Design review of a minibinder against a DksA/TraR zinc finger protein

The binder covered a mostly helical surface of the zinc finger DksA/TraR C4-type domain-containing protein from Cystobacterineae, where alanine, valine and leucine side chains lay among charged residues. All structures and binding outcomes here were computed estimates, and none was measured.

Target sequence: MNMELLAREAQEALRQRSHRLRARASSGVEGLSFTQAEEQELRDIEDALARIAHGEFGRCARCGGAMGRHRLRAVPEARHCLTCAALAR

Starting binder, 82 residues: MSREEIERKLSPEEREFIRLQTEALKAPGKSQNAEIRFPGGDVLTYRDASRLYAEEARKILRKNFPGASDREIEEAVRYLMQ

Each candidate was made from the best design so far, and its mutations were carried forward only where stated. Residues belong to the binder unless marked as the target's.

The first candidate combined p.Asp42Ile, p.Asp48Trp, p.Glu56Phe and p.Lys63Tyr. Asp42 had hydrogen-bonded to target Thr83, Asp48 had touched target Ala86, and Glu56 and Lys63 had formed salt bridges with target Arg71 and Glu77, respectively. It was predicted to bind worse. No reliable pose emerged, and the loss of charged partners was a plausible cause.

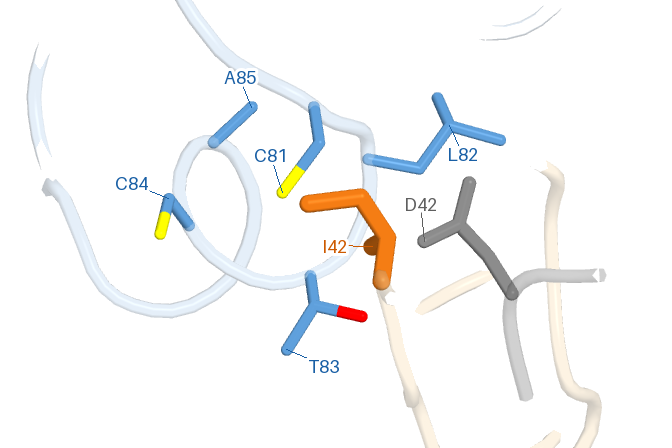
The p.Asp42Ile mutation, overlaid on the earlier pose, with the old side chain gray, the new one orange and target Cys81 through Ala85 blue. The close-ups each come from a single predicted structure, whose polar contacts are dashed; the text follows the consensus of the predictions, so the two can differ.

The mutation p.Glu74Asp shortened a helix 4 residue that had no steady target contact. Predicted binding was about the same. Asp74 also stayed off the interface, although Glu16 gained contact with target His70.

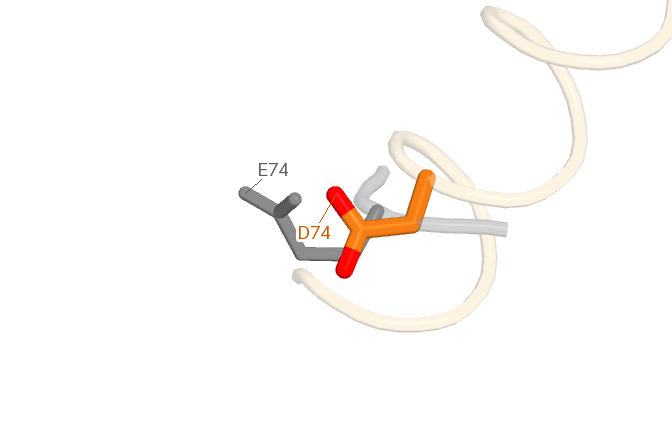
The p.Glu74Asp mutation, with no target residue near enough to draw.

In helix 3, p.Lys63Arg replaced a lysine that lay against the like-charged target Arg17, hydrogen-bonded to the backbone of target Ala74 and paired with target Glu77. The modelled interaction became much stronger, and the mutation was kept. Arg63 had the same partners, while Glu56 gained packing against target Arg71. Arginine's broad guanidinium group may have reached the backbone and carboxylate together with better geometry.

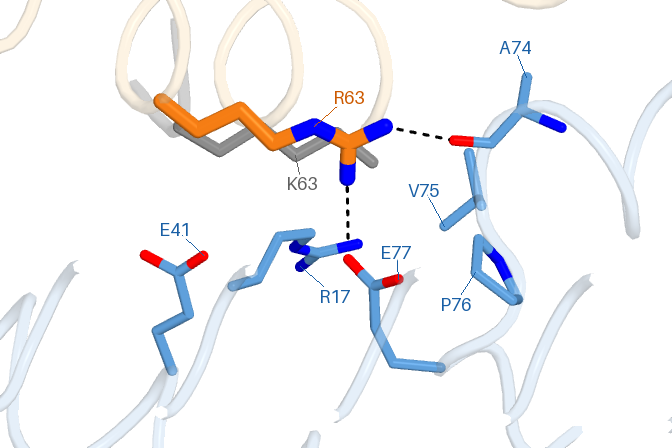
The p.Lys63Arg mutation beside target Arg17, Ala74 and Glu77.

Next, p.Glu14Arg reversed the charge of a helix 2 residue resting on target Ala74. This was a far poorer predicted binder. Its placement was uncertain, but repulsion from the target's nearby arginines could have contributed.

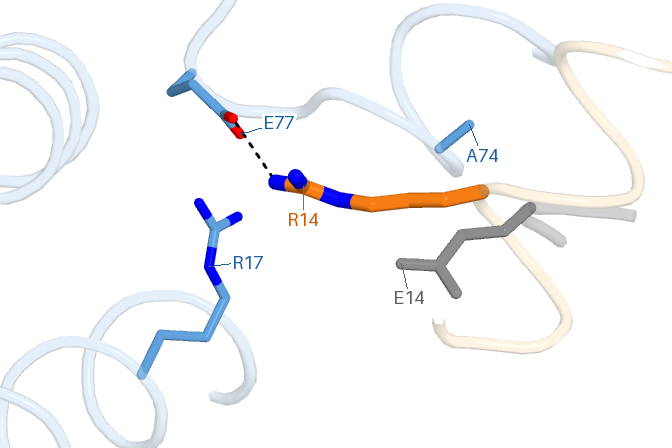
The p.Glu14Arg mutation near target Arg17, Ala74 and Glu77.

Another candidate paired p.Phe17Leu with p.Asp48Asn. Phe17 had covered target Arg71 and Ala74, and Asp48 had met target Ala86. The pair was predicted to destabilize the complex. Leu17 retained those neighbours and added target His70, but Asn48 lost its contact, as did Asp42 with target Leu82 and Arg51 with the backbone of target Ala86. Either mutation could have been responsible.

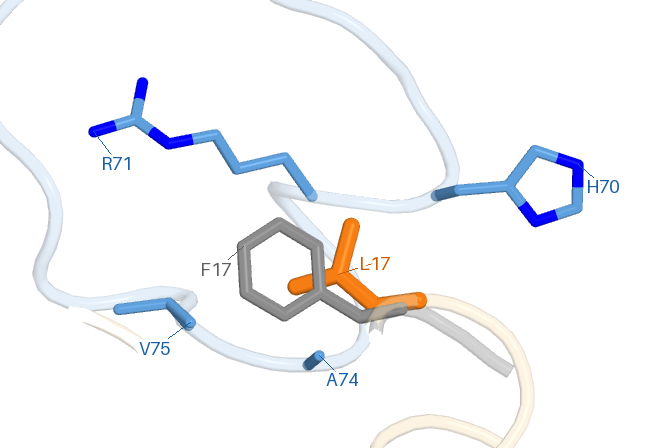
The p.Phe17Leu mutation among target His70, Arg71, Ala74 and Val75.

The mutations p.Glu13Leu, p.Leu20Met, p.Asp42Val and p.Glu55Asp came together. Glu13 and Glu55 had formed salt bridges with target Arg73 and Arg89, respectively, while Leu20 had touched target His70 and Asp42 target Leu82 and Thr83. The modelled interaction got much weaker. Without a dependable pose, the loss could not be traced to a particular contact.

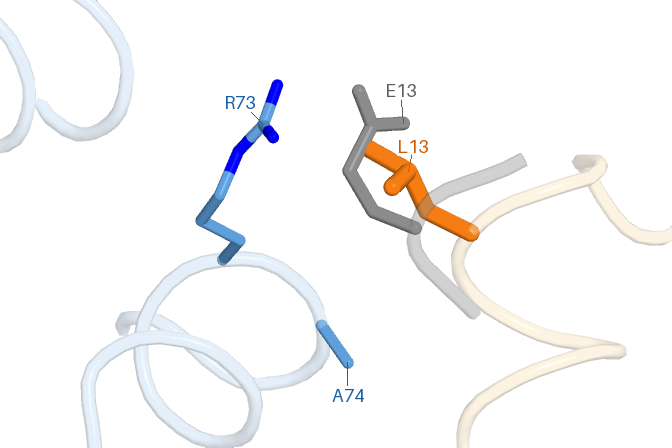
The p.Glu13Leu mutation beside target Arg73 and Ala74.

On its own, p.Glu13Pro removed the glutamate that paired with target Arg73 but also sat near target Glu9. The candidate was predicted to bind better and became the best design so far. Pro13 rested against target Arg73 without a salt bridge. Proline often suits the start of a helix, so it may have steadied helix 2 while relieving repulsion from target Glu9.

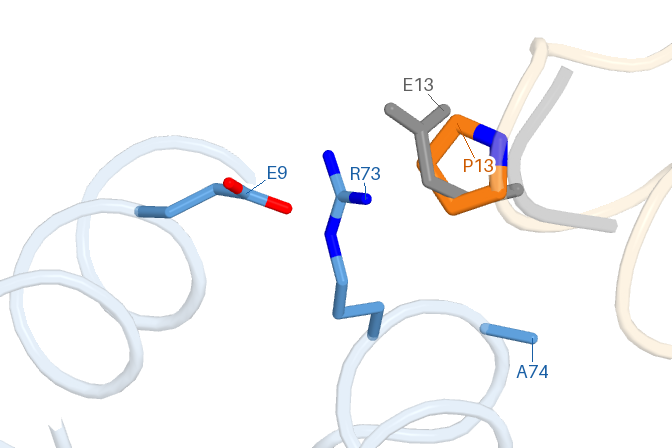
The p.Glu13Pro mutation with target Glu9, Arg73 and Ala74.

Then p.Asp42Glu was combined with the reversion p.Arg63Lys. Asp42 had touched target Leu82 and hydrogen-bonded to the side chain and backbone of target Thr83, while Arg63 had engaged target Arg17, Ala74 and Glu77. This design was predicted to bind more weakly. Glu42 kept only the packing, Lys63 retained arginine's partners, and Leu44 and Glu56 parted from target Ala86 and Val75, respectively. The earlier advantage of arginine suggested that the reversion contributed.

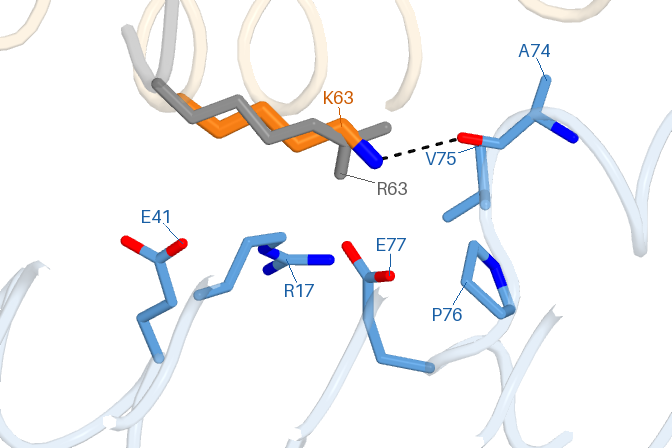
The p.Arg63Lys mutation beside target Arg17, Ala74 and Glu77.

The mutation p.Asp42Glu appeared again with p.Gln21Tyr. Asp42 had contacted target Leu82 and Thr83, whereas Gln21 had no consistent partner. The result was a better predicted binder, and both were carried forward. Tyr21 and Glu42 lay against target Leu82, and Glu42 hydrogen-bonded to its backbone, though Leu44 and Arg51 lost contact with target Ala86. Fuller coverage of that leucine may have outweighed the losses, but neither mutation was tested alone.

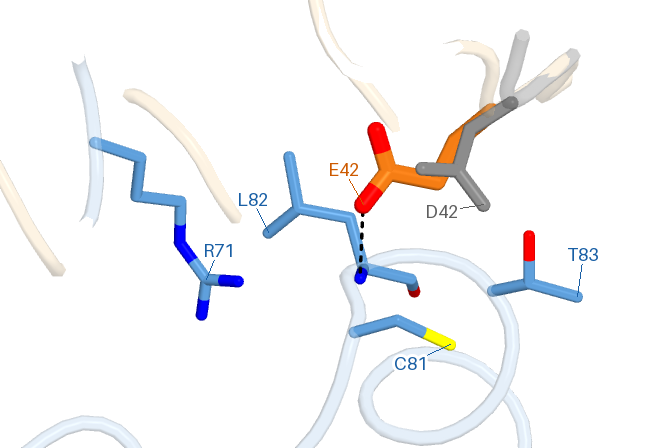
The p.Asp42Glu mutation near target Arg71, Cys81, Leu82 and Thr83.

With p.Leu20Thr, a smaller, polar residue replaced the leucine resting on target His70. Predicted binding was much worse. Thr20 made no steady contact, probably because it was too short, and a new contact between Glu16 and that histidine evidently did not compensate.

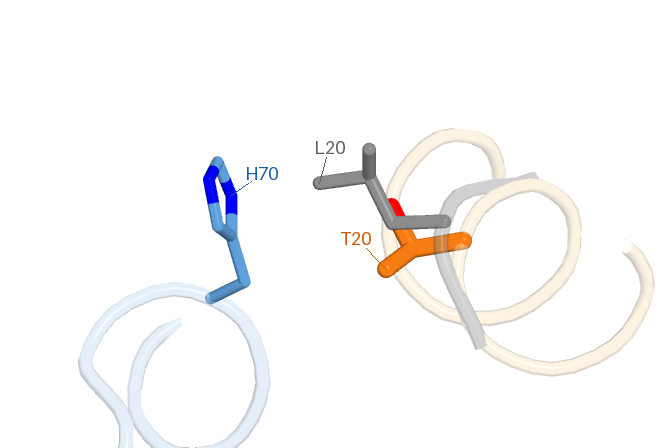
The p.Leu20Thr mutation and target His70.

A further candidate carried p.Phe38Tyr, p.Glu42Val, p.Leu52Phe and p.Arg63Val. Phe38, Glu42 and Leu52 had surrounded target Leu82, Leu52 had also touched target Ala85 and Ala86, and Arg63 had bonded to target Ala74 and Glu77. The set was predicted to destabilize the complex greatly. It could not be placed reliably, perhaps because the valines removed polar bonds or the larger rings caused crowding.

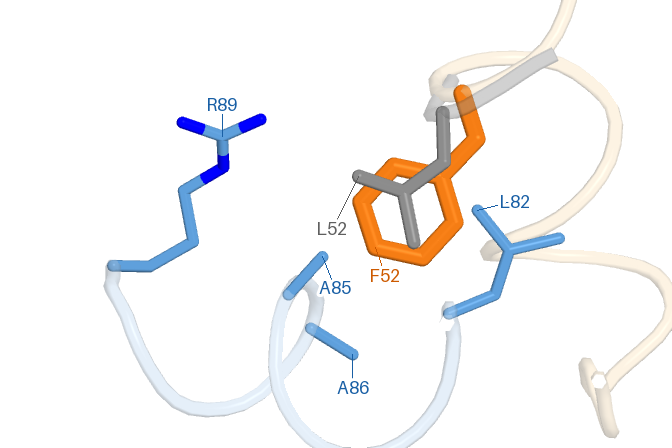
The p.Leu52Phe mutation, overlaid on the earlier pose, with target Leu82, Ala85, Ala86 and Arg89.

The single mutation p.Phe17Ile exchanged the ring over target Arg71 and Ala74 for a branched aliphatic group. The modelled interaction weakened sharply. Ile17 touched both residues and target His70, while Glu56 lost contact with target Val75. As the leucine variant had also fared poorly, a flat aromatic face probably fitted this patch better.

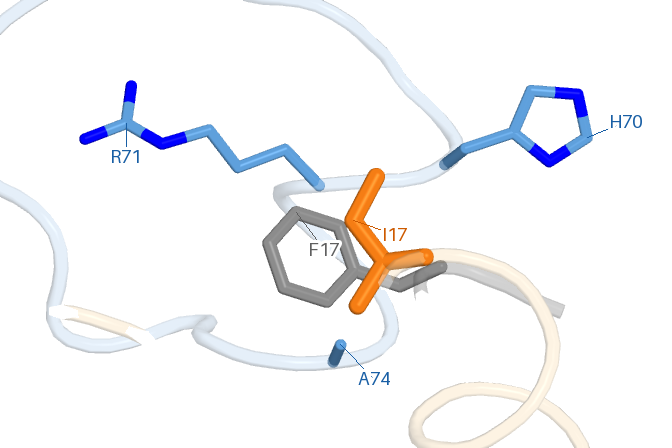
The p.Phe17Ile mutation against target His70, Arg71 and Ala74.

The pair p.Gly40Ser and p.Asp48Lys altered a loop glycine that grazed target Gly68 and the aspartate on target Ala86. Predicted binding hardly changed. Both contacts persisted, and Glu42 gained a hydrogen bond to the backbone of target Thr83. The charge at position 48 seemed to matter little.

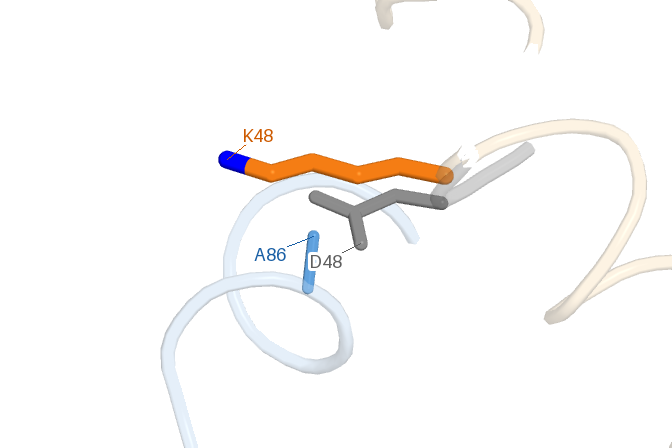
The p.Asp48Lys mutation beside target Ala86.

Next came p.Tyr21Phe and p.Ile60Met, at residues that had touched target Leu82 and Val75, respectively. The candidate was predicted to bind far more weakly. Phe21 kept its partner, but Met60 only brushed target Ala74 and Val75. Glu14 and Glu56 lost packing against target Ala74 and Arg71, and Glu42 lost its hydrogen bond, although Arg51 regained one. The missing hydroxyl or the longer methionine may have disturbed the wider fit.

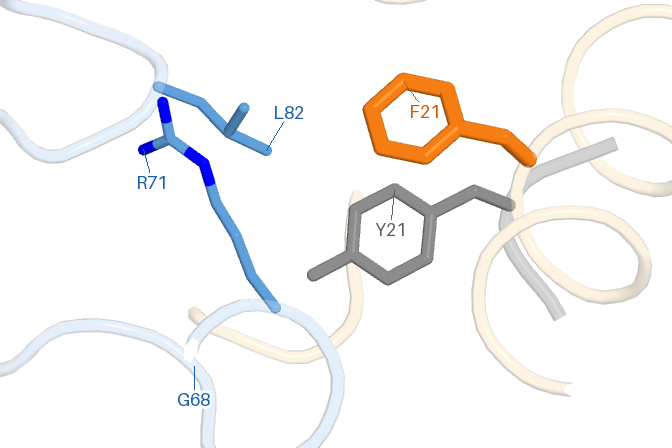
The p.Tyr21Phe mutation near target Gly68, Arg71 and Leu82.

Together, p.Phe17Arg and p.Arg63Gln replaced the ring on target Arg71 and Ala74 and the arginine paired with target Glu77. This produced a much poorer predicted binder. The binder moved, with Arg17 taking over the salt bridge close to the target's own Arg17, and Gln63 only skimming target Arg24. Pro13 and Glu14 lost their contacts, suggesting that relocating the positive charge pulled the interface out of register.

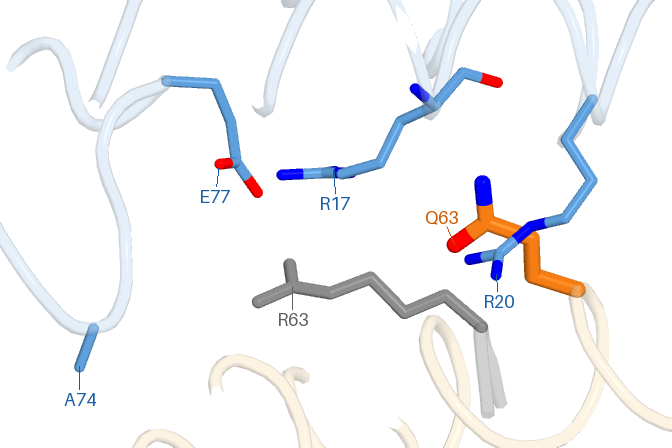
The p.Arg63Gln mutation with target Arg17, Arg20, Ala74 and Glu77.

The mutation p.Ile60Val trimmed the side chain lying on target Val75. The modelled interaction stayed about level. Val60 made only glancing contact with target Ala74 and Val75, but Phe17 reached that valine and Tyr21 reached target Arg71, possibly making up the difference.

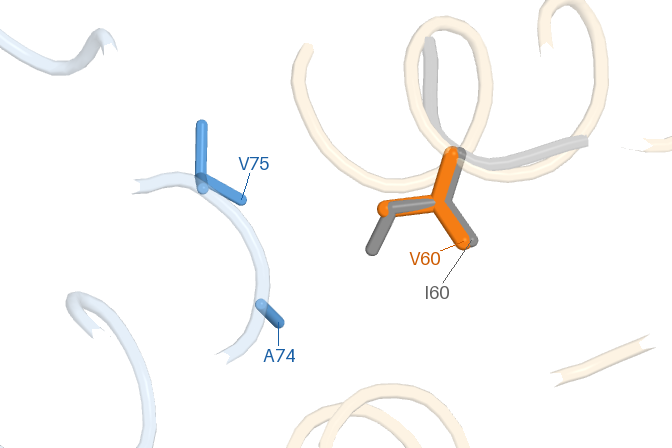
The p.Ile60Val mutation beside target Ala74 and Val75.

Another candidate joined p.Ile60Val with p.Glu7Phe, p.Tyr53Phe and p.Glu56Asp. Glu7 and Tyr53 had no steady target contacts, Ile60 and Glu56 had touched target Val75, and Glu56 had also paired with target Arg71. It was predicted to bind more tightly, and all four were kept. Asp56 preserved the salt bridge and valine contact, Val60 touched only lightly, and Glu42 gained packing against target Thr83. Neither new phenylalanine engaged the target. Since p.Ile60Val alone had been neutral, the gain presumably involved the other mutations, but the contacts did not explain it.

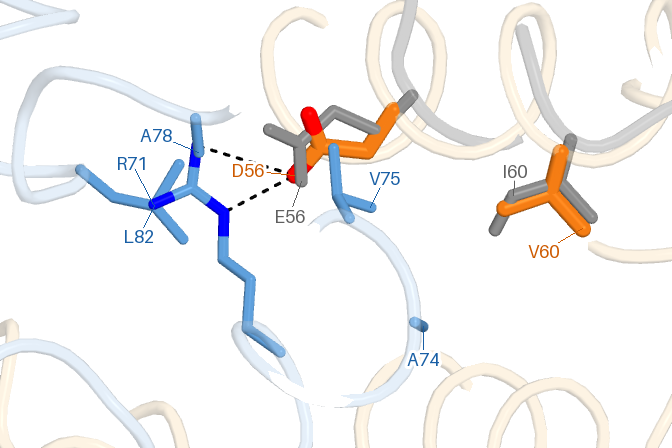
The p.Glu56Asp and p.Ile60Val mutations near target Arg71, Ala74 and Val75.

The mutation p.Glu16Gln neutralized a residue at the fringe of target His70. Predicted binding was essentially unchanged. Gln16 made the same faint contact, so charge there appeared unimportant.

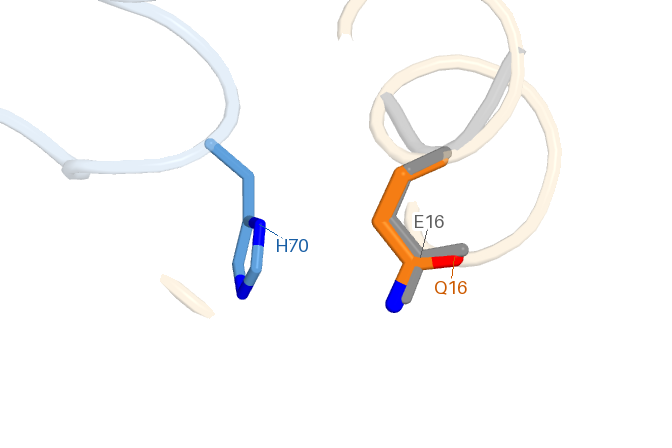
The p.Glu16Gln mutation beside target His70.

The best design overall carried p.Glu7Phe, p.Glu13Pro, p.Gln21Tyr, p.Asp42Glu, p.Tyr53Phe, p.Glu56Asp, p.Ile60Val and p.Lys63Arg. It was predicted to bind far better than the start, with a confidently modelled interface.

Final binder: MSREEIFRKLSPPEREFIRLYTEALKAPGKSQNAEIRFPGGEVLTYRDASRLFAEDARKVLRRNFPGASDREIEEAVRYLMQ

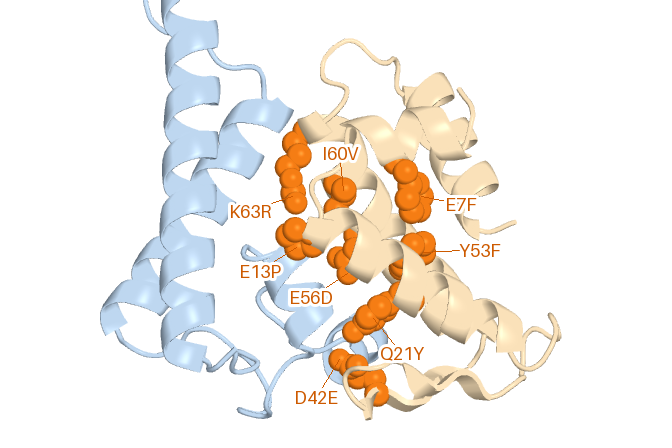
The final complex, with the target pale blue, the binder pale orange and side chains that differ from the start as orange spheres.

Against this target, the predictions favored arginine over lysine at binder position 63, facing target Glu77 and the backbone of target Ala74. Along helix 2, they favored proline at 13 beside target Arg73, an aromatic ring at 17 over target Arg71 and Ala74, and leucine at 20 on target His70. With less direct evidence, they supported an acid at 56 opposite target Arg71 and nonpolar Phe38, Leu44 and Leu52 around target Leu82. A hydrogen-bonding Glu42 was favored together with Tyr21, although the tyrosine had no steady contact in the final model. Isoleucine or valine served at 60.

The predictions argued against arginine at 14, isoleucine at 17 and threonine at 20, and against combinations that put a nonpolar residue at 42, removed the positive charge at 63 or paired Phe21 with Met60.